# Editing a nanobody against peptide-methionine (R)-S-oxide reductase

The target is a bacterial peptide-methionine (R)-S-oxide reductase: MTPSERSYPTTKSEQEWREQLTPEEYAVLRQAGTERPGTGEYTDTKTEGVYACRACGAELFTSETKFDSHCGWPSFYSPLAGDSVEYLEDRSLPGRPRVEVRCANCGSHLGHVFEGEGYDTPTDQRFCINSIAMTLRPKDA

The starting nanobody, numbered sequentially: EVQLVESGGGLVQAGESLRLSCAASGSILSLDSAGWYRQPPGKQREGVAAIIGGRRIKYAESVKGRFAISKANAKNTVYLQMNSLRPEDTAVYYCKVSEDMIMYWGQGTQVTVSS

Predicted starting complex, target first:
Amino acid sequence: MTPSERSYPTTKSEQEWREQLTPEEYAVLRQAGTERPGTGEYTDTKTEGVYACRACGAELFTSETKFDSHCGWPSFYSPLAGDSVEYLEDRSLPGRPRVEVRCANCGSHLGHVFEGEGYDTPTDQRFCINSIAMTLRPKDA
Amino acid sequence: EVQLVESGGGLVQAGESLRLSCAASGSILSLDSAGWYRQPPGKQREGVAAIIGGRRIKYAESVKGRFAISKANAKNTVYLQMNSLRPEDTAVYYCKVSEDMIMYWGQGTQVTVSS
Repeated sequence: MTPSERSYPTTKSEQEWREQLTPEEYAVLRQAGTERPGTGEYTDTKTEGVYACRACGAELFTSETKFDSHCGWPSFYSPLAGDSVEYLEDRSLPGRPRVEVRCANCGSHLGHVFEGEGYDTPTDQRFCINSIAMTLRPKDA
Repeated sequence: EVQLVESGGGLVQAGESLRLSCAASGSILSLDSAGWYRQPPGKQREGVAAIIGGRRIKYAESVKGRFAISKANAKNTVYLQMNSLRPEDTAVYYCKVSEDMIMYWGQGTQVTVSS
């Protein structure tokens, strides 16, 4: 399924997204940019809570599935729910296909998922997610 | 295909120095997230030194002041200078680079420090 063939529960024009989001947020969430590794606010965060899409506010991941993958971006071994995110084949790197992860509610780019890397986690999946694509809602806030 | 190849390992006496190199091939890497890990005999792999966000450097407490990580972007290479080596530094040393959310690991190079 291509992105252009899909409607999302939250839909805005790209101009509306540009007015809502900072240029840095827009570049990642709407233009599929990737943060520099090791620079994100949440990369090493251990605070308990829920990570929501920075564009639309839909809940995506919990701190309970966050782990230290040493990849340079926040990493989770599972989304909050099976339908919290969507997956698209990403062939933009020649010879190195990846699986893009998008917010299922608004279609914003979040990052990529990798499997079978040998992590001692329940799923051995690495949802490698741009920190700027998320907002942390702390458990005790 | 991106490959990382470590070199510079070997057998040395305590107090001596070694310099490890990790050359990447197959693509030019930013080296914004690069590091060295080691696995001592019978133990788990542990972090030694890392470049984070392109410029911040972090060391394991046990190697601070003795080891120095560096990079040469023009040579697509990461280095680990290891001074004042001790027998407890004996391990297989691995290079790791993260690029485009993909993690690349080298095959490892053996460092053995005799007393």

All structures and binding effects here are computed rather than measured, so they may be mistaken.

## Round 1: Asp32→Asn and Met103→Leu

In the binder's CDR1, Asp32 forms a salt bridge with target Arg36 and rests on Pro37. Met103, in CDR3, lies against target Cys71, Tyr119 and Arg126.

The pair is a predicted loss, so the starting design remains the parent sequence. Leu103 keeps the same neighbors, but Asn32 only grazes its two. Losing the salt bridge is the likelier cost.

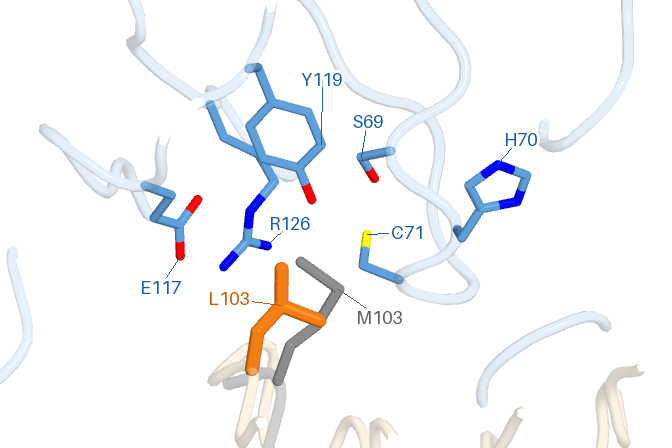
Met103→Leu near target Cys71, Tyr119 and Arg126, with the old side chain gray, the new one orange and target residues blue. Each close-up shows one of several predicted models, with close polar atoms joined by dashes; some don't hold up in repeat predictions, and the text doesn't count them.

## Round 2: Ile52→Gln and Met103→Pro

Ile52 in CDR2 touches target Gly38, while Met103 still meets target Cys71, Tyr119 and Arg126.

This is computed to be favorable and becomes the parent sequence. The pose shifts: Gln52 hydrogen-bonds to the target's His70 backbone and touches Gly72, and Pro103 meets target Phe114. Binder Tyr37 gains contacts with target Ser69, His70 and Tyr119, though binder Lys96 and Ser98 lose hydrogen bonds. An amide plausibly suits the exposed loop backbone, and proline may stiffen CDR3, but their effects cannot be separated.

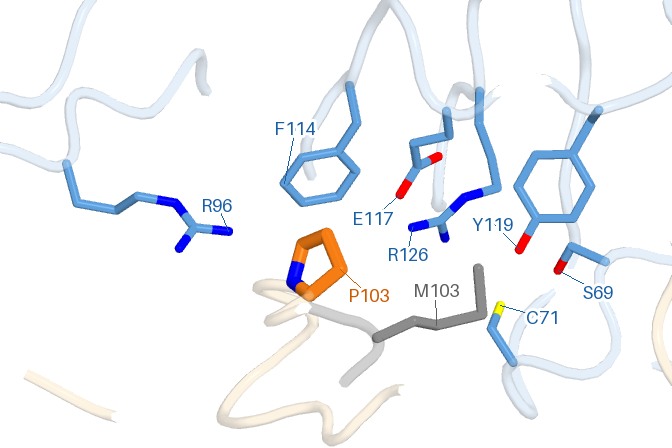
Met103→Pro with target Cys71, Phe114, Tyr119 and Arg126.

## Round 3: Pro103→Lys and Tyr104→Thr

These CDR3 neighbors lean on target Phe114 and Arg96, respectively.

The result is a large predicted loss, with no reliable placement of the binder. Lysine may loosen the loop and bring positive charge near target arginines, while threonine offers Arg96 no aromatic face.

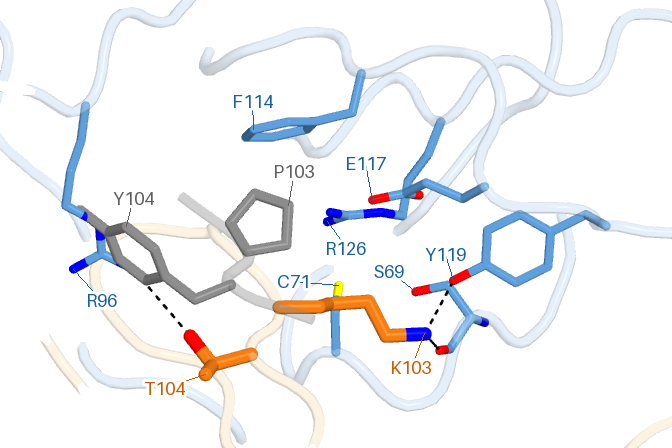
Pro103→Lys and Tyr104→Thr with target Arg96, Phe114 and Arg126.

## Round 4: Gly53→Asn and Lys96→Thr

The backbone of CDR2's Gly53 hydrogen-bonds to target Arg36. Lys96 in CDR3 bonds to target Tyr119, close to the similarly charged Arg126.

Together the edits are computed to be strongly unfavorable. Asn53 still bonds to Arg36, but Thr96 has no lasting contact, and binder Trp105 loses target Glu117. Lysine's hydrogen bond may outweigh its repulsion, or the CDR2 turn may need glycine.

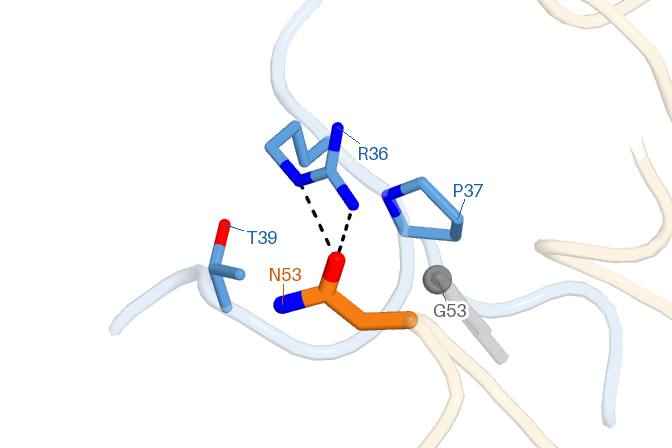
Gly53→Asn beside target Arg36, Pro37 and Thr39.

## Round 5: Gly53→Met and Met101→Lys

Gly53 bonds to target Arg36. CDR3's Met101 nestles among target Thr34, Trp73, Cys128, Ile129 and Asn130.

A large predicted loss follows, and the pose is uncertain. Burying a charge in this fairly nonpolar pocket is probably costly, though added bulk at position 53 could also hurt.

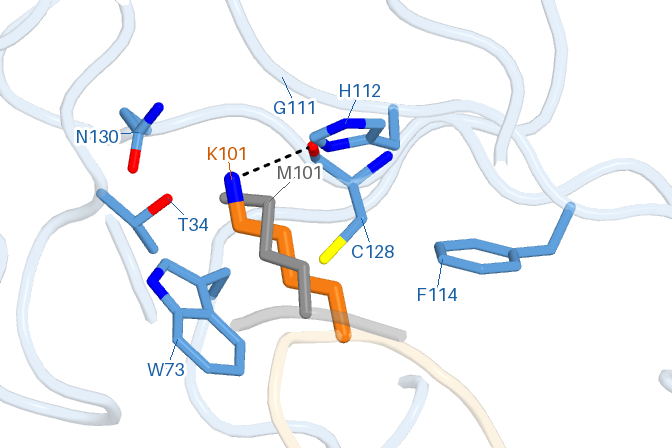
Met101→Lys among target Thr34, Trp73, Phe114 and Cys128.

## Round 6: Leu31→Gln and Ser33→Asp

Within CDR1, Leu31 has no consistent target contact, and Ser33 touches target Pro37.

The pair yields a predicted gain and joins the parent sequence. Asp33 keeps Pro37, reaches target Trp73 and hydrogen-bonds to the Gly72 backbone. Binder Gln52 adds a bond to the target's Cys71 backbone. Since Gln31 still lacks a steady partner, aspartate's firmer hold on this loop seems the likelier explanation.

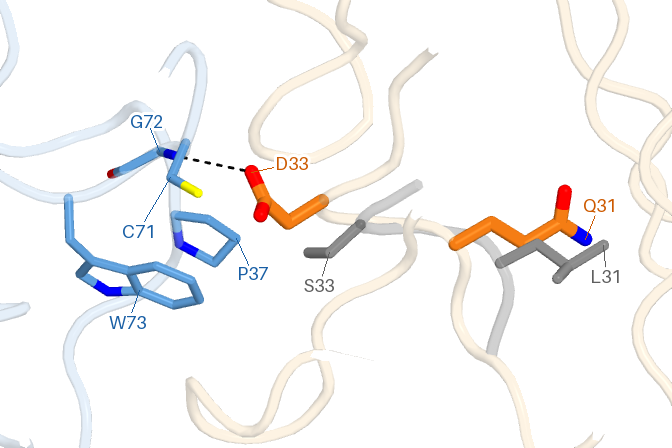
Ser33→Asp and Leu31→Gln with target Pro37, Cys71, Gly72 and Trp73.

## Round 7: Ile102→Ala and Pro103→Arg

In CDR3, Ile102 lies along target Arg98 and Pro103 against target Phe114.

These edits are computed to be highly unfavorable, leaving no trustworthy pose. Alanine presumably gives up packing surface, while arginine removes proline's constraint and adds charge to an arginine-rich area.

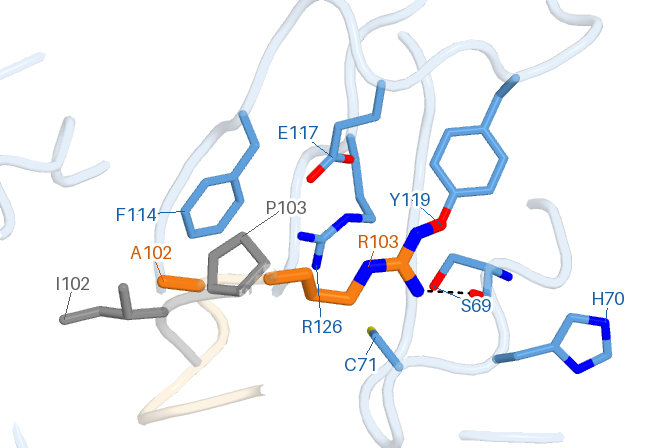
Pro103→Arg and Ile102→Ala with target Phe114, Glu117 and Arg126.

## Round 8: Gly53→Tyr and Arg56→Lys

Gly53 now shares a backbone hydrogen bond with target Pro37. Arg56, also in CDR2, forms a salt bridge with target Asp44.

The predicted loss is large, and the binding geometry is unresolved. Lysine preserves the charge, so suspicion falls on tyrosine crowding the turn, although arginine's reach may matter too.

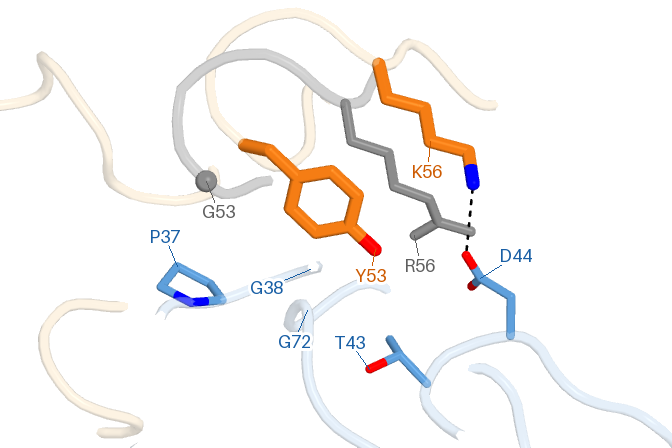
Gly53→Tyr and Arg56→Lys with target Pro37, Gly38 and Asp44.

## Round 9: Gly53→Arg and Lys58→Met

Gly53 bonds to target Pro37. CDR2's Lys58 pairs with target Asp44 and Asp68 and touches His70.

This combination is computed to be very unfavorable and gives no dependable complex. Methionine cannot form those salt bridges, and arginine may fit poorly where the backbones approach so closely.

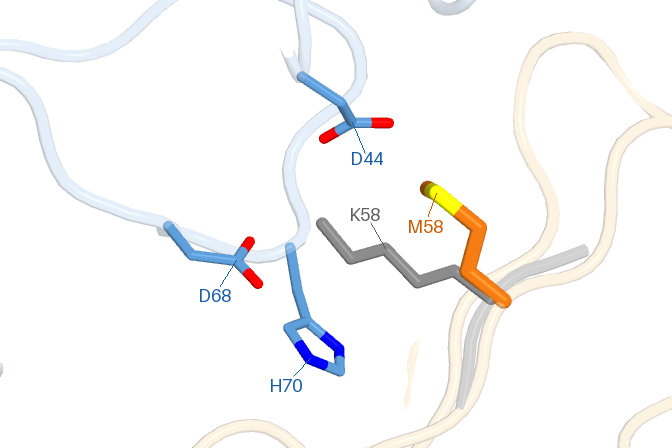
Lys58→Met, laid onto the parent sequence's pose, with target Asp44, Asp68 and His70.

## Round 10: Ala50→Val and Pro103→Ala

Ala50 in CDR2 sits against target His70, and Pro103 against target Phe114.

The edits bring a large predicted loss, with no settled pose to inspect. Valine might crowd His70, and alanine might let CDR3 relax out of shape.

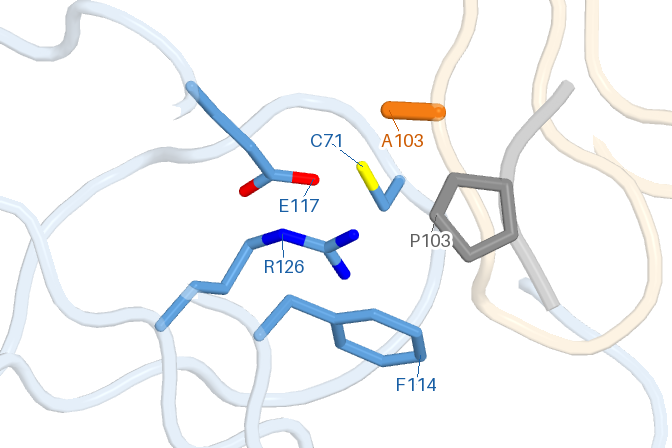
Pro103→Ala with target Cys71, Phe114, Glu117 and Arg126.

## Round 11: Gln52→Ile and Met101→Phe

Gln52 bonds to the target backbone at His70 and Cys71. Met101 fills the pocket by target Trp73 and Cys128.

The variant is computed to be strongly unfavorable and cannot be placed with confidence. Isoleucine's side chain cannot hydrogen-bond, and a rigid ring may not fit where flexible methionine does.

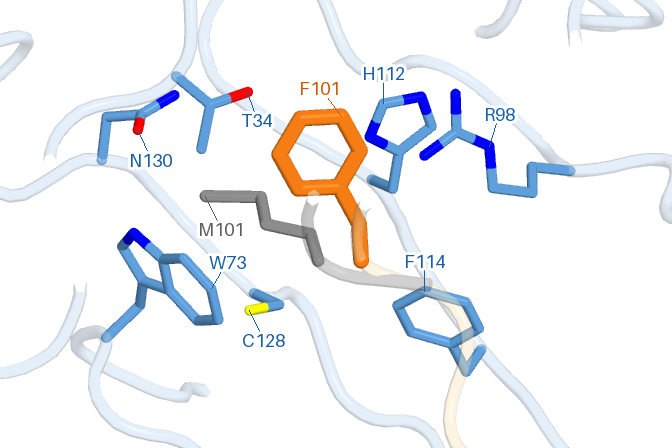
Met101→Phe among target Trp73, His112, Phe114 and Cys128.

## Round 12: Asp33→Ser and Gln52→Ile

Both edits restore starting residues. Asp33 contacts target Pro37, Gly72 and Trp73, while Gln52 holds target His70 through Gly72.

Reverting them is a predicted loss. Ser33 only brushes target His70 and Cys71, and Ile52 rests on Pro37 and Gly72. Binder Asp100 and Met101 also lose target Thr34. New contacts, including a salt bridge from binder Lys96 to target Glu117, apparently fail to replace the hydrogen bonds to the loop backbone.

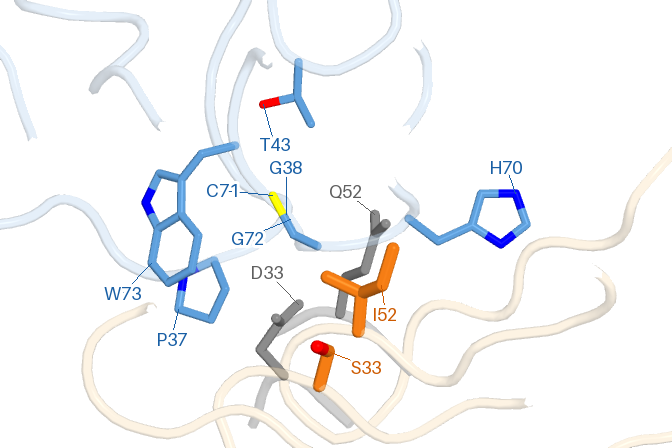
Gln52→Ile and Asp33→Ser with target Pro37 and His70 through Trp73.

## Round 13: Lys58→Asn and Pro103→Val

Lys58 bridges target Asp44 and Asp68, and Pro103 touches target Phe114.

Here the predicted loss is large, and no clear pose emerges. Neutral, shorter asparagine probably cannot satisfy the acidic pair, while valine is nonpolar but lacks proline's backbone constraint.

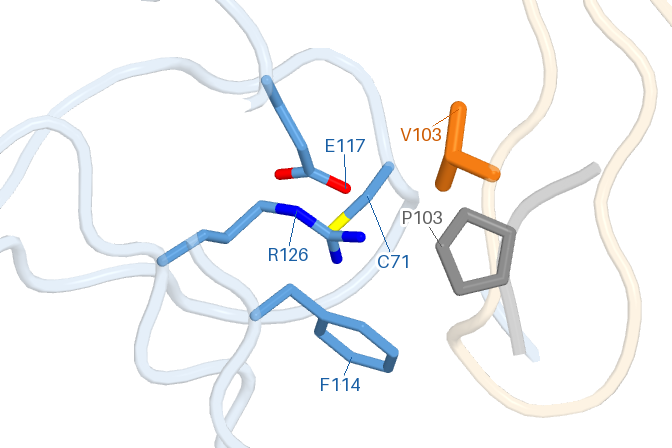
Pro103→Val with target Cys71, Phe114, Glu117 and Arg126.

## Round 14: Asp33→Glu and Asp100→Met

Asp33 bonds to the target's Gly72 backbone, and CDR3's Asp100 to target Thr34.

Changing both is computed to be highly unfavorable, with the interface left undefined. Glutamate may be too long for the first bond, and methionine is a poor hydrogen-bond partner for the second.

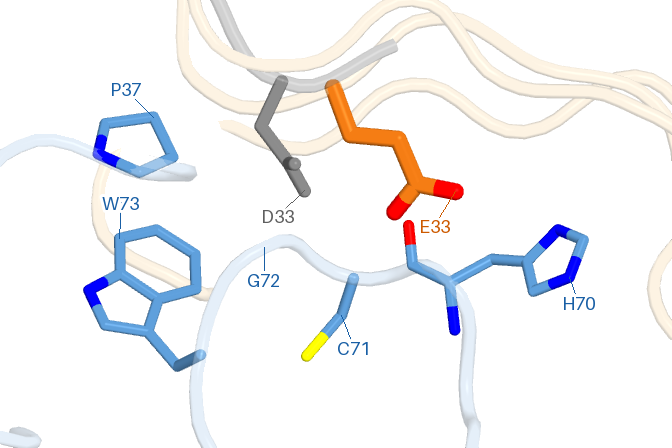
Asp33→Glu with target Pro37, Gly72 and Trp73.

## Round 15: Ala34→Val and Ile102→Met

Ala34 in CDR1 has no regular target partner. Ile102 touches target Arg98.

This pair is a predicted gain, and both edits are kept. Met102 spans target Leu93 and Arg98, and binder Glu1 now meets target Arg96. Methionine's longer reach may help. Val34 still makes no steady contact, so the contacts do not explain any part it plays.

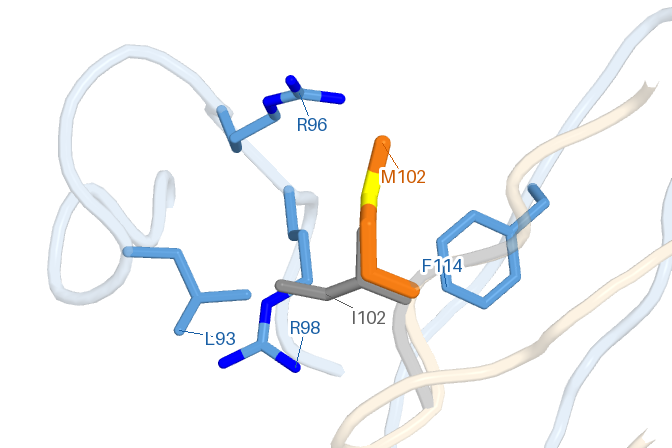
Ile102→Met with target Leu93, Arg96, Arg98 and Phe114.

## What this target wants from a binder

The best design combines Leu31→Gln, Ser33→Asp, Ala34→Val, Ile52→Gln, Ile102→Met and Met103→Pro. It shows a large predicted gain over the start, with a confidently modelled interface.

Its sequence: EVQLVESGGGLVQAGESLRLSCAASGSILSQDDVGWYRQPPGKQREGVAAIQGGRRIKYAESVKGRFAISKANAKNTVYLQMNSLRPEDTAVYYCKVSEDMMPYWGQGTQVTVSS

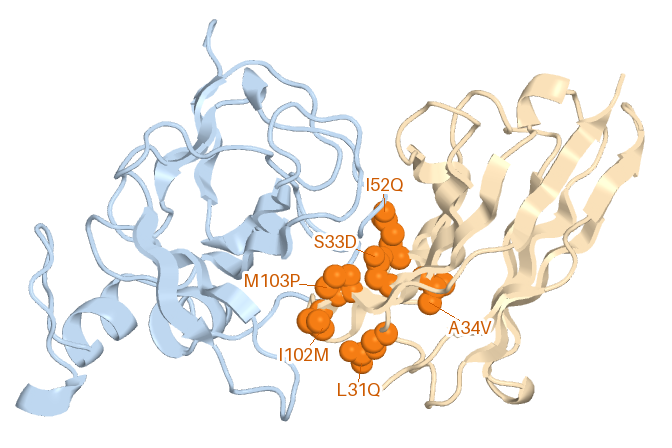
The final complex, with the target pale blue, the binder pale orange and side chains that differ from the start as orange spheres.

Because every round pairs two edits, preferences at single positions are inferences. In CDR3, the predictions favor flexible, nonpolar Met101 in the target's Trp73 pocket, flanked by Asp100 bonding to target Thr34 and Arg98, Met102 reaching target Leu93, and Pro103 on target Phe114.

They also favor polar side chains of suitable length, binder Asp33 and Gln52, along the target backbone from His70 to Gly72. Positive Arg56 and Lys58 face target Asp44, with Lys58 also reaching Asp68. Binder Lys96 and framework Tyr37, Gln44 and Trp105 gather around target Tyr119.

The predictions argue against replacing binder Gly53 or Pro103, putting a charge or an aromatic ring at 101, neutralizing Lys58, or giving up the hydrogen bonds from positions 33 and 52.